# Shaping a minibinder against a streptococcal TetR regulator

The target is a putative TetR-family transcriptional regulator from Streptococcus. Its site is a largely helical surface, with hydrophobic side chains running between charged ones.

Target sequence: MAERKISEKSLENLKRFNQENKAITRESIEISLLQLLEKKDFKKITISELVERAGVSRAAFYRNYGSKEEILKSIFESSIAKITKSLDGYNLKTDLYQVWVYLLKEVKKEAKIISLAIDYNFEQVLTKAVYDFLENEMVAHQMVLVATSIPFGAQLLSQ

The starting binder, an 84-residue miniprotein, lays two helices across that surface: NAIERFILDVFRFVIDNDYDIEEEKPFLTKLSEKFLPLVYKYLESKKSGKKPNEEDEEALAEMIEILQEMKKEQQKEEEEEEEE

This is the structural model for those sequences.
Amino acid sequence: MAERKISEKSLENLKRFNQENKAITRESIEISLLQLLEKKDFKKITISELVERAGVSRAAFYRNYGSKEEILKSIFESSIAKITKSLDGYNLKTDLYQVWVYLLKEVKKEAKIISLAIDYNFEQVLTKAVYDFLENEMVAHQMVLVATSIPFGAQLLSQ
Amino acid sequence: NAIERFILDVFRFVIDNDYDIEEEKPFLTKLSEKFLPLVYKYLESKKSGKKPNEEDEEALAEMIEILQEMKKEQQKEEEEEEEE
Repeated sequence: MAERKISEKSLENLKRFNQENKAITRESIEISLLQLLEKKDFKKITISELVERAGVSRAAFYRNYGSKEEILKSIFESSIAKITKSLDGYNLKTDLYQVWVYLLKEVKKEAKIISLAIDYNFEQVLTKAVYDFLENEMVAHQMVLVATSIPFGAQLLSQ
Repeated sequence: NAIERFILDVFRFVIDNDYDIEEEKPFLTKLSEKFLPLVYKYLESKKSGKKPNEEDEEALAEMIEILQEMKKEQQKEEEEEEEE
């Protein structure tokens, strides 16, 4: 292992370390919020409590989030993204009942976050996810018919 | 958006009432049968640029009625369990 090869590997490791460190910092802050929500109302949770529990500085917090509400939005976005990804294998016309069952079970598992996201008007996160999912479903089931009409699917329109 | 609002209303109902999803198959089936046609109608309406019409409002009313029926059945089951 020549030092020059180690230097290139070291550069790649540094870039990976920085990305992982930022992700770890965000995850620590998100876990801190989830833990504090088990104990007290969201409105009463302070940034000082969040950073102390997360083991991060206030400066590190503000490099990642502008407010505690942004943490809530980020957690909700992640939950919705995970749920919608798990739905990729379902056929909406034949599996819609199973989709509802799965969706509502996931909602119950994350009831606190979803309830708060509704209360803080983060439904726009759901709007995009629902629209993208339904557009992809229409393309999958009506490909011939949709291909002869006005553009469809967010993926086709996002170009 | 009526569809997103309906989905959120269902989420809130399930959360607020600790709804037993496995025990309430008839309501989920009924919800599923009504939901997909409304979604397709909504997407067709957005594509054409048409404004909501009387049929869209009727579809929303049907979805709200399904949710209210779910609430009534939940209360009825709780009352029967207490009587035992």

Structures and binding changes here all come from a computer model, not from measurement. Each mutant is compared with the template, the best design so far. Mutations are always in the binder, and residues numbered above 90 are always the target's.

## Helix contacts and their neighbours

How would you characterise the binding outcome of L28F, T29A, L36S and L43V?

Prediction: unchanged binding, so the template stays. Position 28 shifts from the target's Tyr97 to Leu104, while Ala29 settles against Tyr97. Ser36 gives up most of leucine's contact with Lys93 and Leu96, and Val43 trades Tyr131 for Glu135. The binder's Leu31 also leaves Trp100. Gains and losses may cancel.

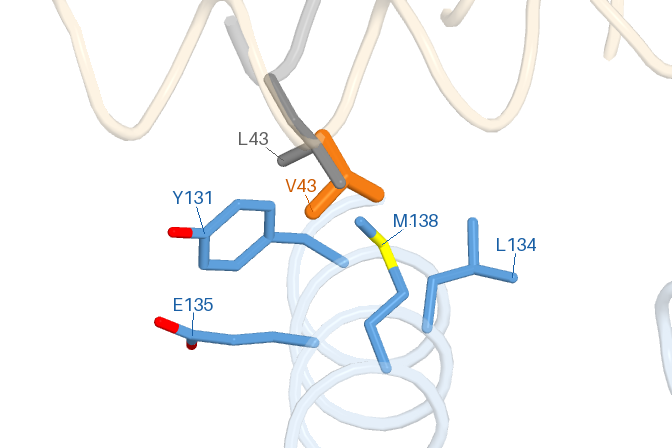
L43V beside Tyr131, Leu134, Glu135 and Met138, with the old side chain gray, the new one orange and the target's residues blue. Throughout, dashed lines are the polar contacts of just the one model drawn; the description keeps to bonds found in a majority of the models.

How would you rate I15Q with E44Q?

Prediction: very harmful, and the model cannot place the mutant reliably. The template's Ile15 sits against the target's Val107, Ala111 and Ile114, whereas Glu44 only grazes Met138. A polar amide in that hydrophobic patch is the likelier culprit, though neither mutation is tested alone.

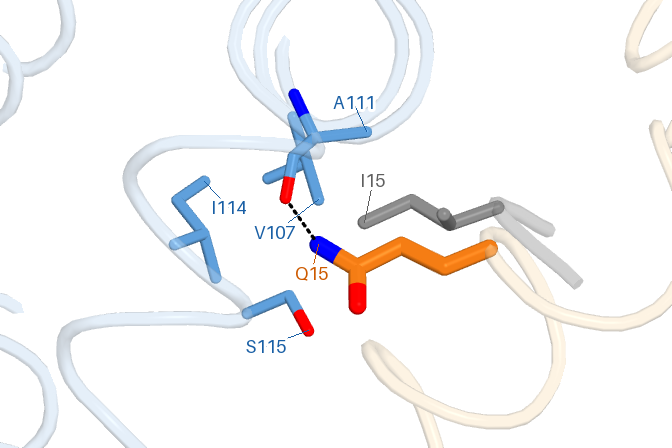
I15Q with the target's Val107, Ala111, Ile114 and Ser115.

Which direction does binding move with Y40D and Y42I?

Prediction: upward, and both mutations enter the template. Tyr40 lies against the target's Lys93 and Met138; Asp40 instead forms a salt bridge with Lys93. Position 42, previously without a lasting contact, now meets Tyr131, and the binder's Arg12 gains a hydrogen bond to the Ser115 backbone. Charge pairing and new packing could both contribute.

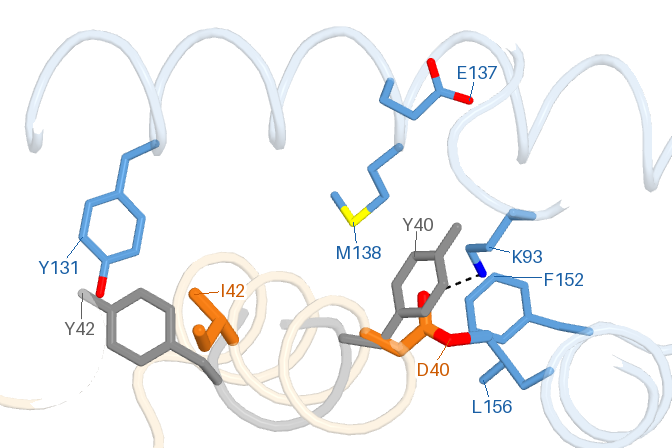
Y40D and Y42I near the target's Lys93, Tyr131 and Met138.

## The first helix and the far end of the second

Would the mutant with L8M, V10L, L43A and K46W bind more weakly than the template, or more strongly?

Prediction: more strongly, and it becomes the template. Leu10 keeps valine's contact with the target's Leu104 and also reaches Trp100, a plausible gain from a longer hydrophobic side chain. The other positions give up contacts: Met8 loses Ile118, Ala43 loses Leu134, and Trp46 only brushes Glu135, lysine's salt-bridge partner.

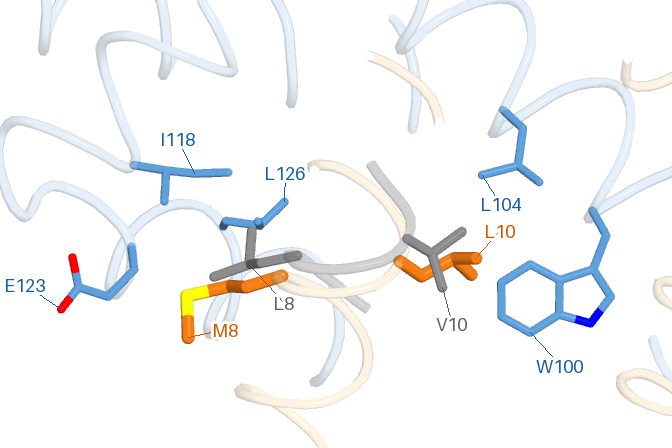
L8M and V10L among the target's Trp100, Leu104, Ile118, Glu123 and Leu126.

What happens to binding with N1S, E4A, Y19V and K25E?

Prediction: improved binding, and all four carry forward. Where Asn1 skims the target's Tyr131, Ser1 makes a backbone hydrogen bond to Glu123, which the binder's Arg5 now also contacts. Ala4 keeps Thr127, Val19 keeps its backbone hydrogen bond to Lys108, and Glu25 stays on Tyr97. Removing the acidic Glu4 may ease the approach to Glu123.

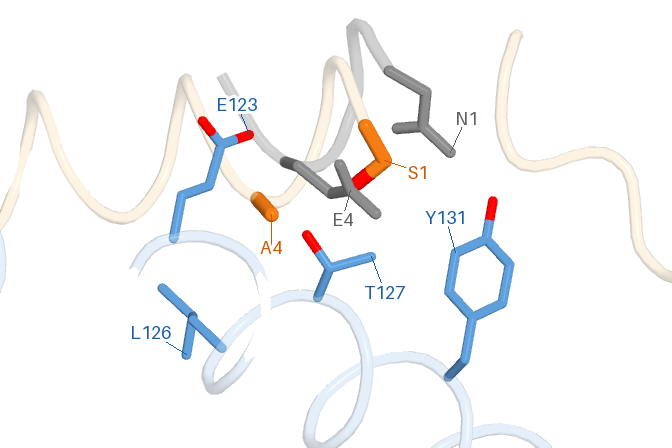
E4A and N1S by the target's Glu123, Leu126, Thr127 and Tyr131.

How do M8I and W46K rate as modifications?

Prediction: neutral, most likely, and neither is kept. Ile8 covers the same target residues that Met8 does in this template: Ile118, Glu123 and Leu126. Position 46 contributes little contact as either residue. The binder's Ile7 gains Val130, while Ser1 and Arg5 leave Glu123 and Phe11 leaves Ile114.

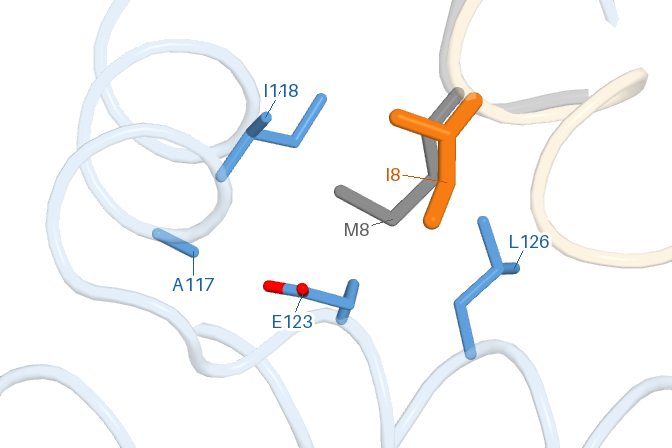
M8I with the target's Ala117, Ile118, Glu123 and Leu126.

Which way do R5D and R12L move binding?

Prediction: nowhere; it stays flat, and the template stands. The salt bridges from Arg5 to the target's Glu123 and from Arg12 to Asp119 both disappear, although Leu12 still rests against Ile118. These charge pairs appear dispensable here, perhaps because water competes for them.

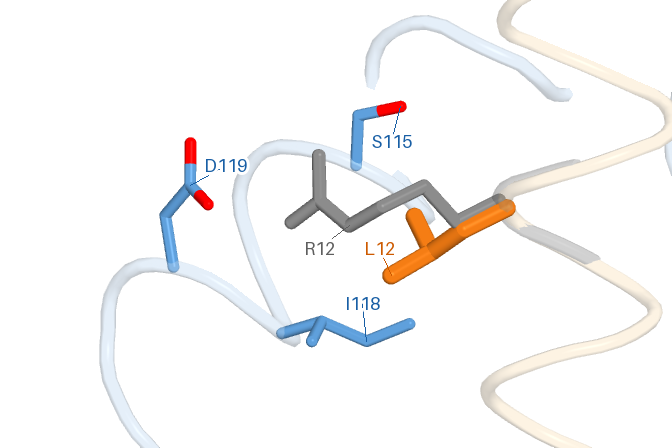
R12L beside the target's Ser115, Ile118 and Asp119.

## The hydrophobic centre and its charged rim

Would E22D, F27Y and I42Y make binding weaker or stronger?

Prediction: stronger, giving a new template. The shorter Asp22 preserves the salt bridge to the target's Lys105, and position 27 has no persistent target contact either way. Ile42 by now only skims Leu134 and Met138, while the restored tyrosine sits against Leu134. That firmer packing may help.

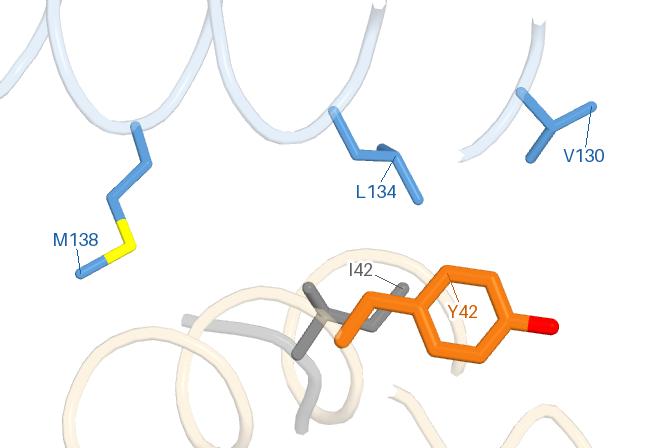
I42Y near the target's Val130, Leu134 and Met138.

How would you describe binding after F11I, V14L, D20N and W46F?

Prediction: severely impaired, with no trustworthy docked structure. In the template, Phe11 nestles among the target's Leu103, Leu104, Val107, Ile114 and Leu126, a space isoleucine may underfill. But Val14 also meets Leu104 and Lys108, Asp20 grazes Lys108, and Trp46 now covers Tyr131, Glu135 and Met138, so the blame may be shared.

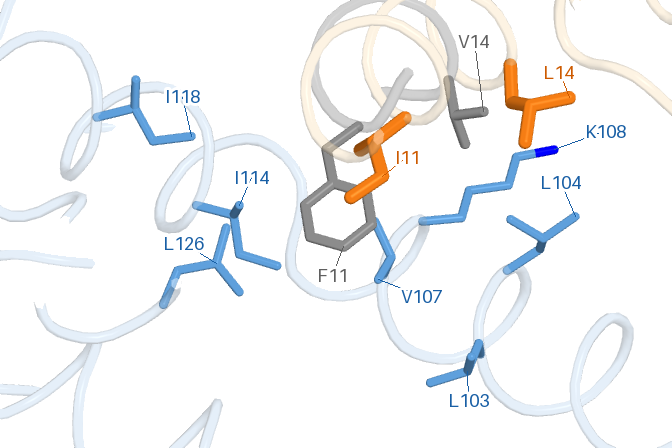
F11I and V14L among the target's Leu103, Leu104, Val107, Lys108, Ile114 and Leu126.

What rating would you give D18Q, D22F, L31F and W46M?

Prediction: very harmful. Gln18 loses the salt bridge to the target's Lys108. Phe22 abandons Lys105 for Leu104, although the binder's Glu23 takes over that bridge. Phe31 loses leucine's contact with Trp100, Met46 trades Met138 for Leu134, and the binder's N-terminus leaves Glu123. The lost charge pairing and packing probably add up.

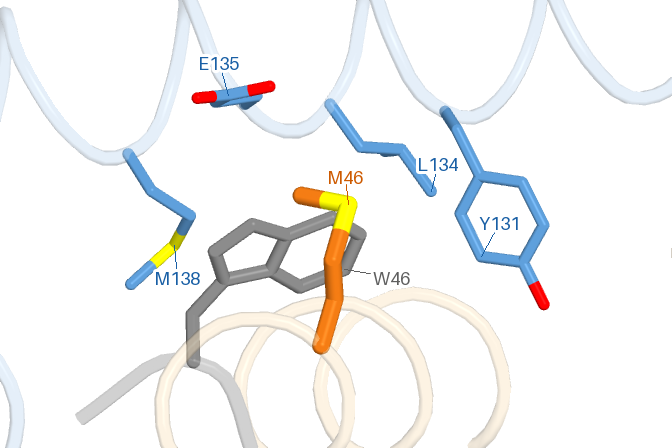
W46M against the target's Tyr131, Leu134, Glu135 and Met138.

Where does binding go with R5A, M8I, L10P and D18R?

Prediction: sharply downward, and the model finds no dependable placement. Proline can disrupt the helix where Leu10 meets the target's Trp100 and Leu104, and Arg18 would put a positive charge by Lys108. These are likelier causes than the other two, since earlier mutants tolerate Ile8 and the loss of Arg5.

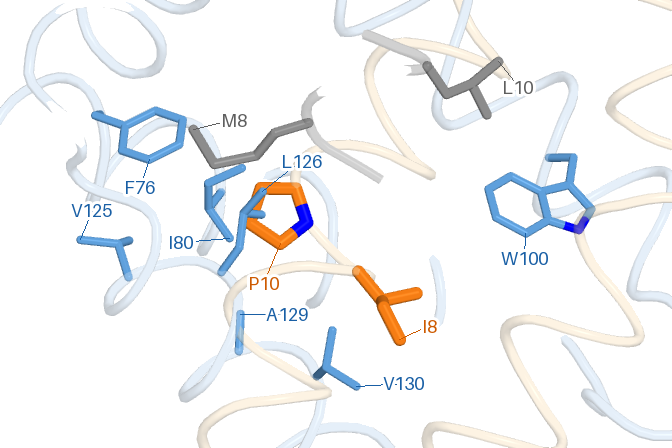
M8I and L10P overlaid on the template's pose, with the target's Trp100, Leu126 and Val130.

## Around Trp100 and Leu104

Would the L28M and L31M mutant bind more weakly or more strongly?

Prediction: more weakly. Met28 keeps the target's Tyr97 and Leu104 and adds Val101, while Met31 stays on Trp100. The contacts do not explain the decline, though flexible methionines may cost more to hold in place than leucines.

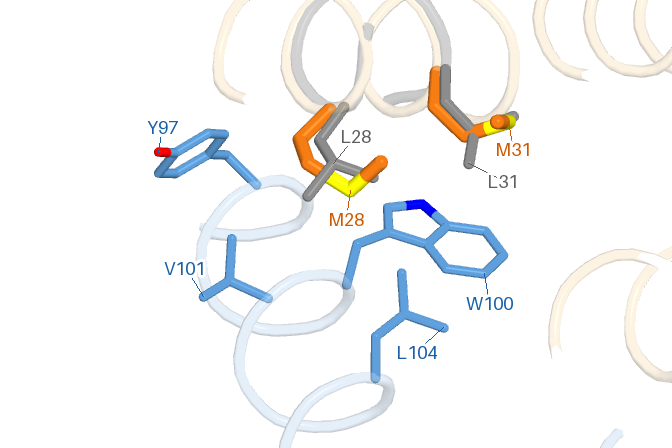
L28M and L31M with the target's Tyr97, Trp100, Val101 and Leu104.

What is the binding outcome of M8I, L10M and W46K?

Prediction: impaired binding. Ile8 preserves its position's contacts, but Met10 loses the target's Trp100, which the binder's Phe6 picks up. Lys46 exchanges tryptophan's broad packing for a salt bridge to Glu135, and Ser1 shifts to Tyr131. The earlier neutral result for M8I with W46K casts suspicion on L10M, but Trp46 has more to lose in this template.

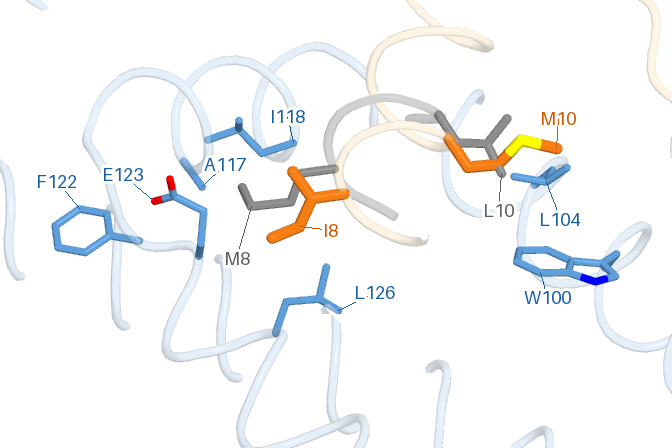
M8I and L10M near the target's Trp100, Leu104, Ile118, Glu123 and Leu126.

How would you judge L10Y with D18G?

Prediction: very harmful. Tyr10 keeps leucine's partners, adds the target's Leu103 and hydrogen-bonds to the Trp100 backbone. Gly18, however, loses the Lys108 salt bridge, and Ser1 loses its hydrogen bonds to Glu123 and Thr127. The missing charge may matter, or the bulky ring may displace the first helix.

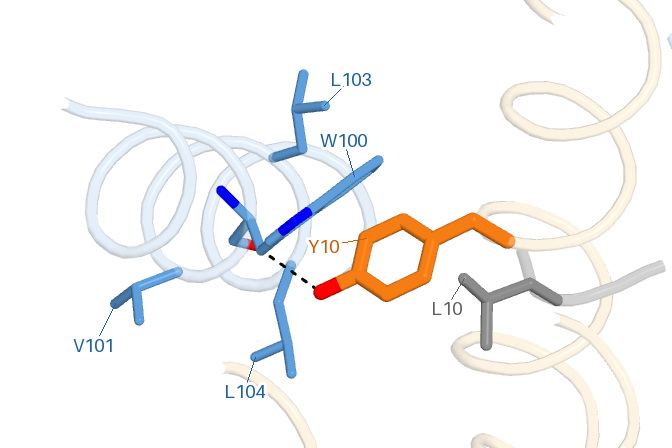
L10Y beside the target's Trp100, Val101, Leu103 and Leu104.

Which direction does binding take with R5I, I21M, F35W and P52Y?

Prediction: downward. Ile5 cannot keep arginine's salt bridge to the target's Glu123. Met21 retains Val101, Leu104 and Lys105 but loses Lys108, and Tyr52 loses proline's contact with Tyr131. Trp35 reaches the same Leu96 and Trp100 as phenylalanine. Several modest losses may accumulate.

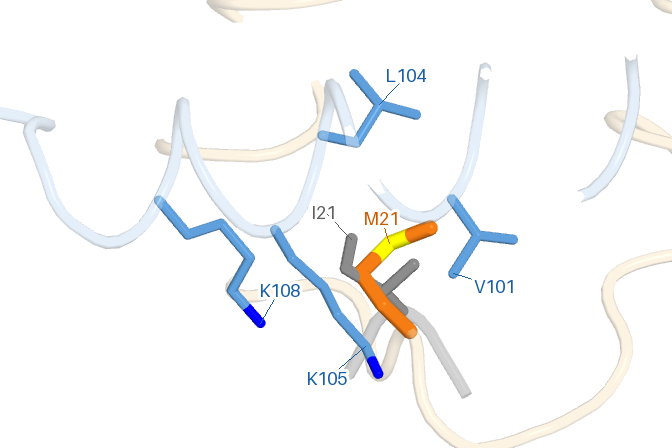
I21M with the target's Val101, Leu104, Lys105 and Lys108.

## The whole interface

The best design is the template formed by E22D, F27Y and I42Y. It also carries N1S, E4A, L8M, V10L, Y19V, K25E, Y40D, L43A and K46W, and is predicted to bind far better than the start, with a confidently modelled interface.

Final sequence: SAIARFIMDLFRFVIDNDVDIDEEEPYLTKLSEKFLPLVDKYAESWKSGKKPNEEDEEALAEMIEILQEMKKEQQKEEEEEEEE

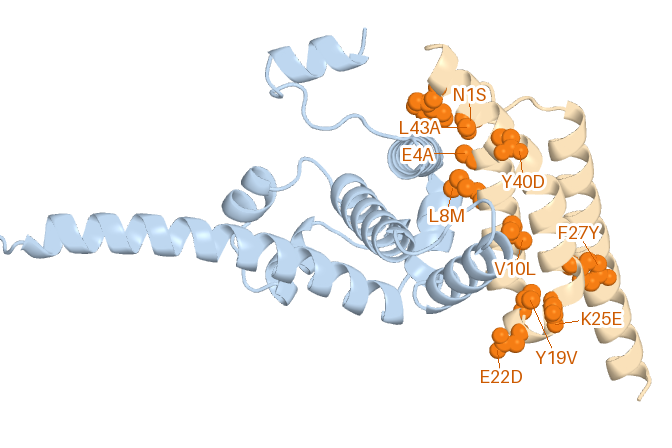
The final complex, with the target pale blue, the binder pale orange and side chains that differ from the start as orange spheres.

What does this target want? Because the mutations come in groups, preferences at single positions remain inferences. The predictions favor a hydrophobic centre on the binder: Phe11 and Ile15 around the target's Val107 and Ile114, Leu10 across Trp100 and Leu104, and Ile21, Leu28 and Leu31 alongside. Farther out, they favor aromatic Tyr42 and Trp46 over the target's Tyr131, Leu134 and Met138.

At the rim, they favor acidic binder residues at 18, 22 and 40, facing Lys108, Lys105 and Lys93. Every mutant that replaces Asp18 is predicted to fare far worse, whereas positions 5, 8 and 12 appear more forgiving. The predictions argue against a polar residue at 15, a smaller one at 11, proline or tyrosine at 10, and the methionine pair at 28 and 31.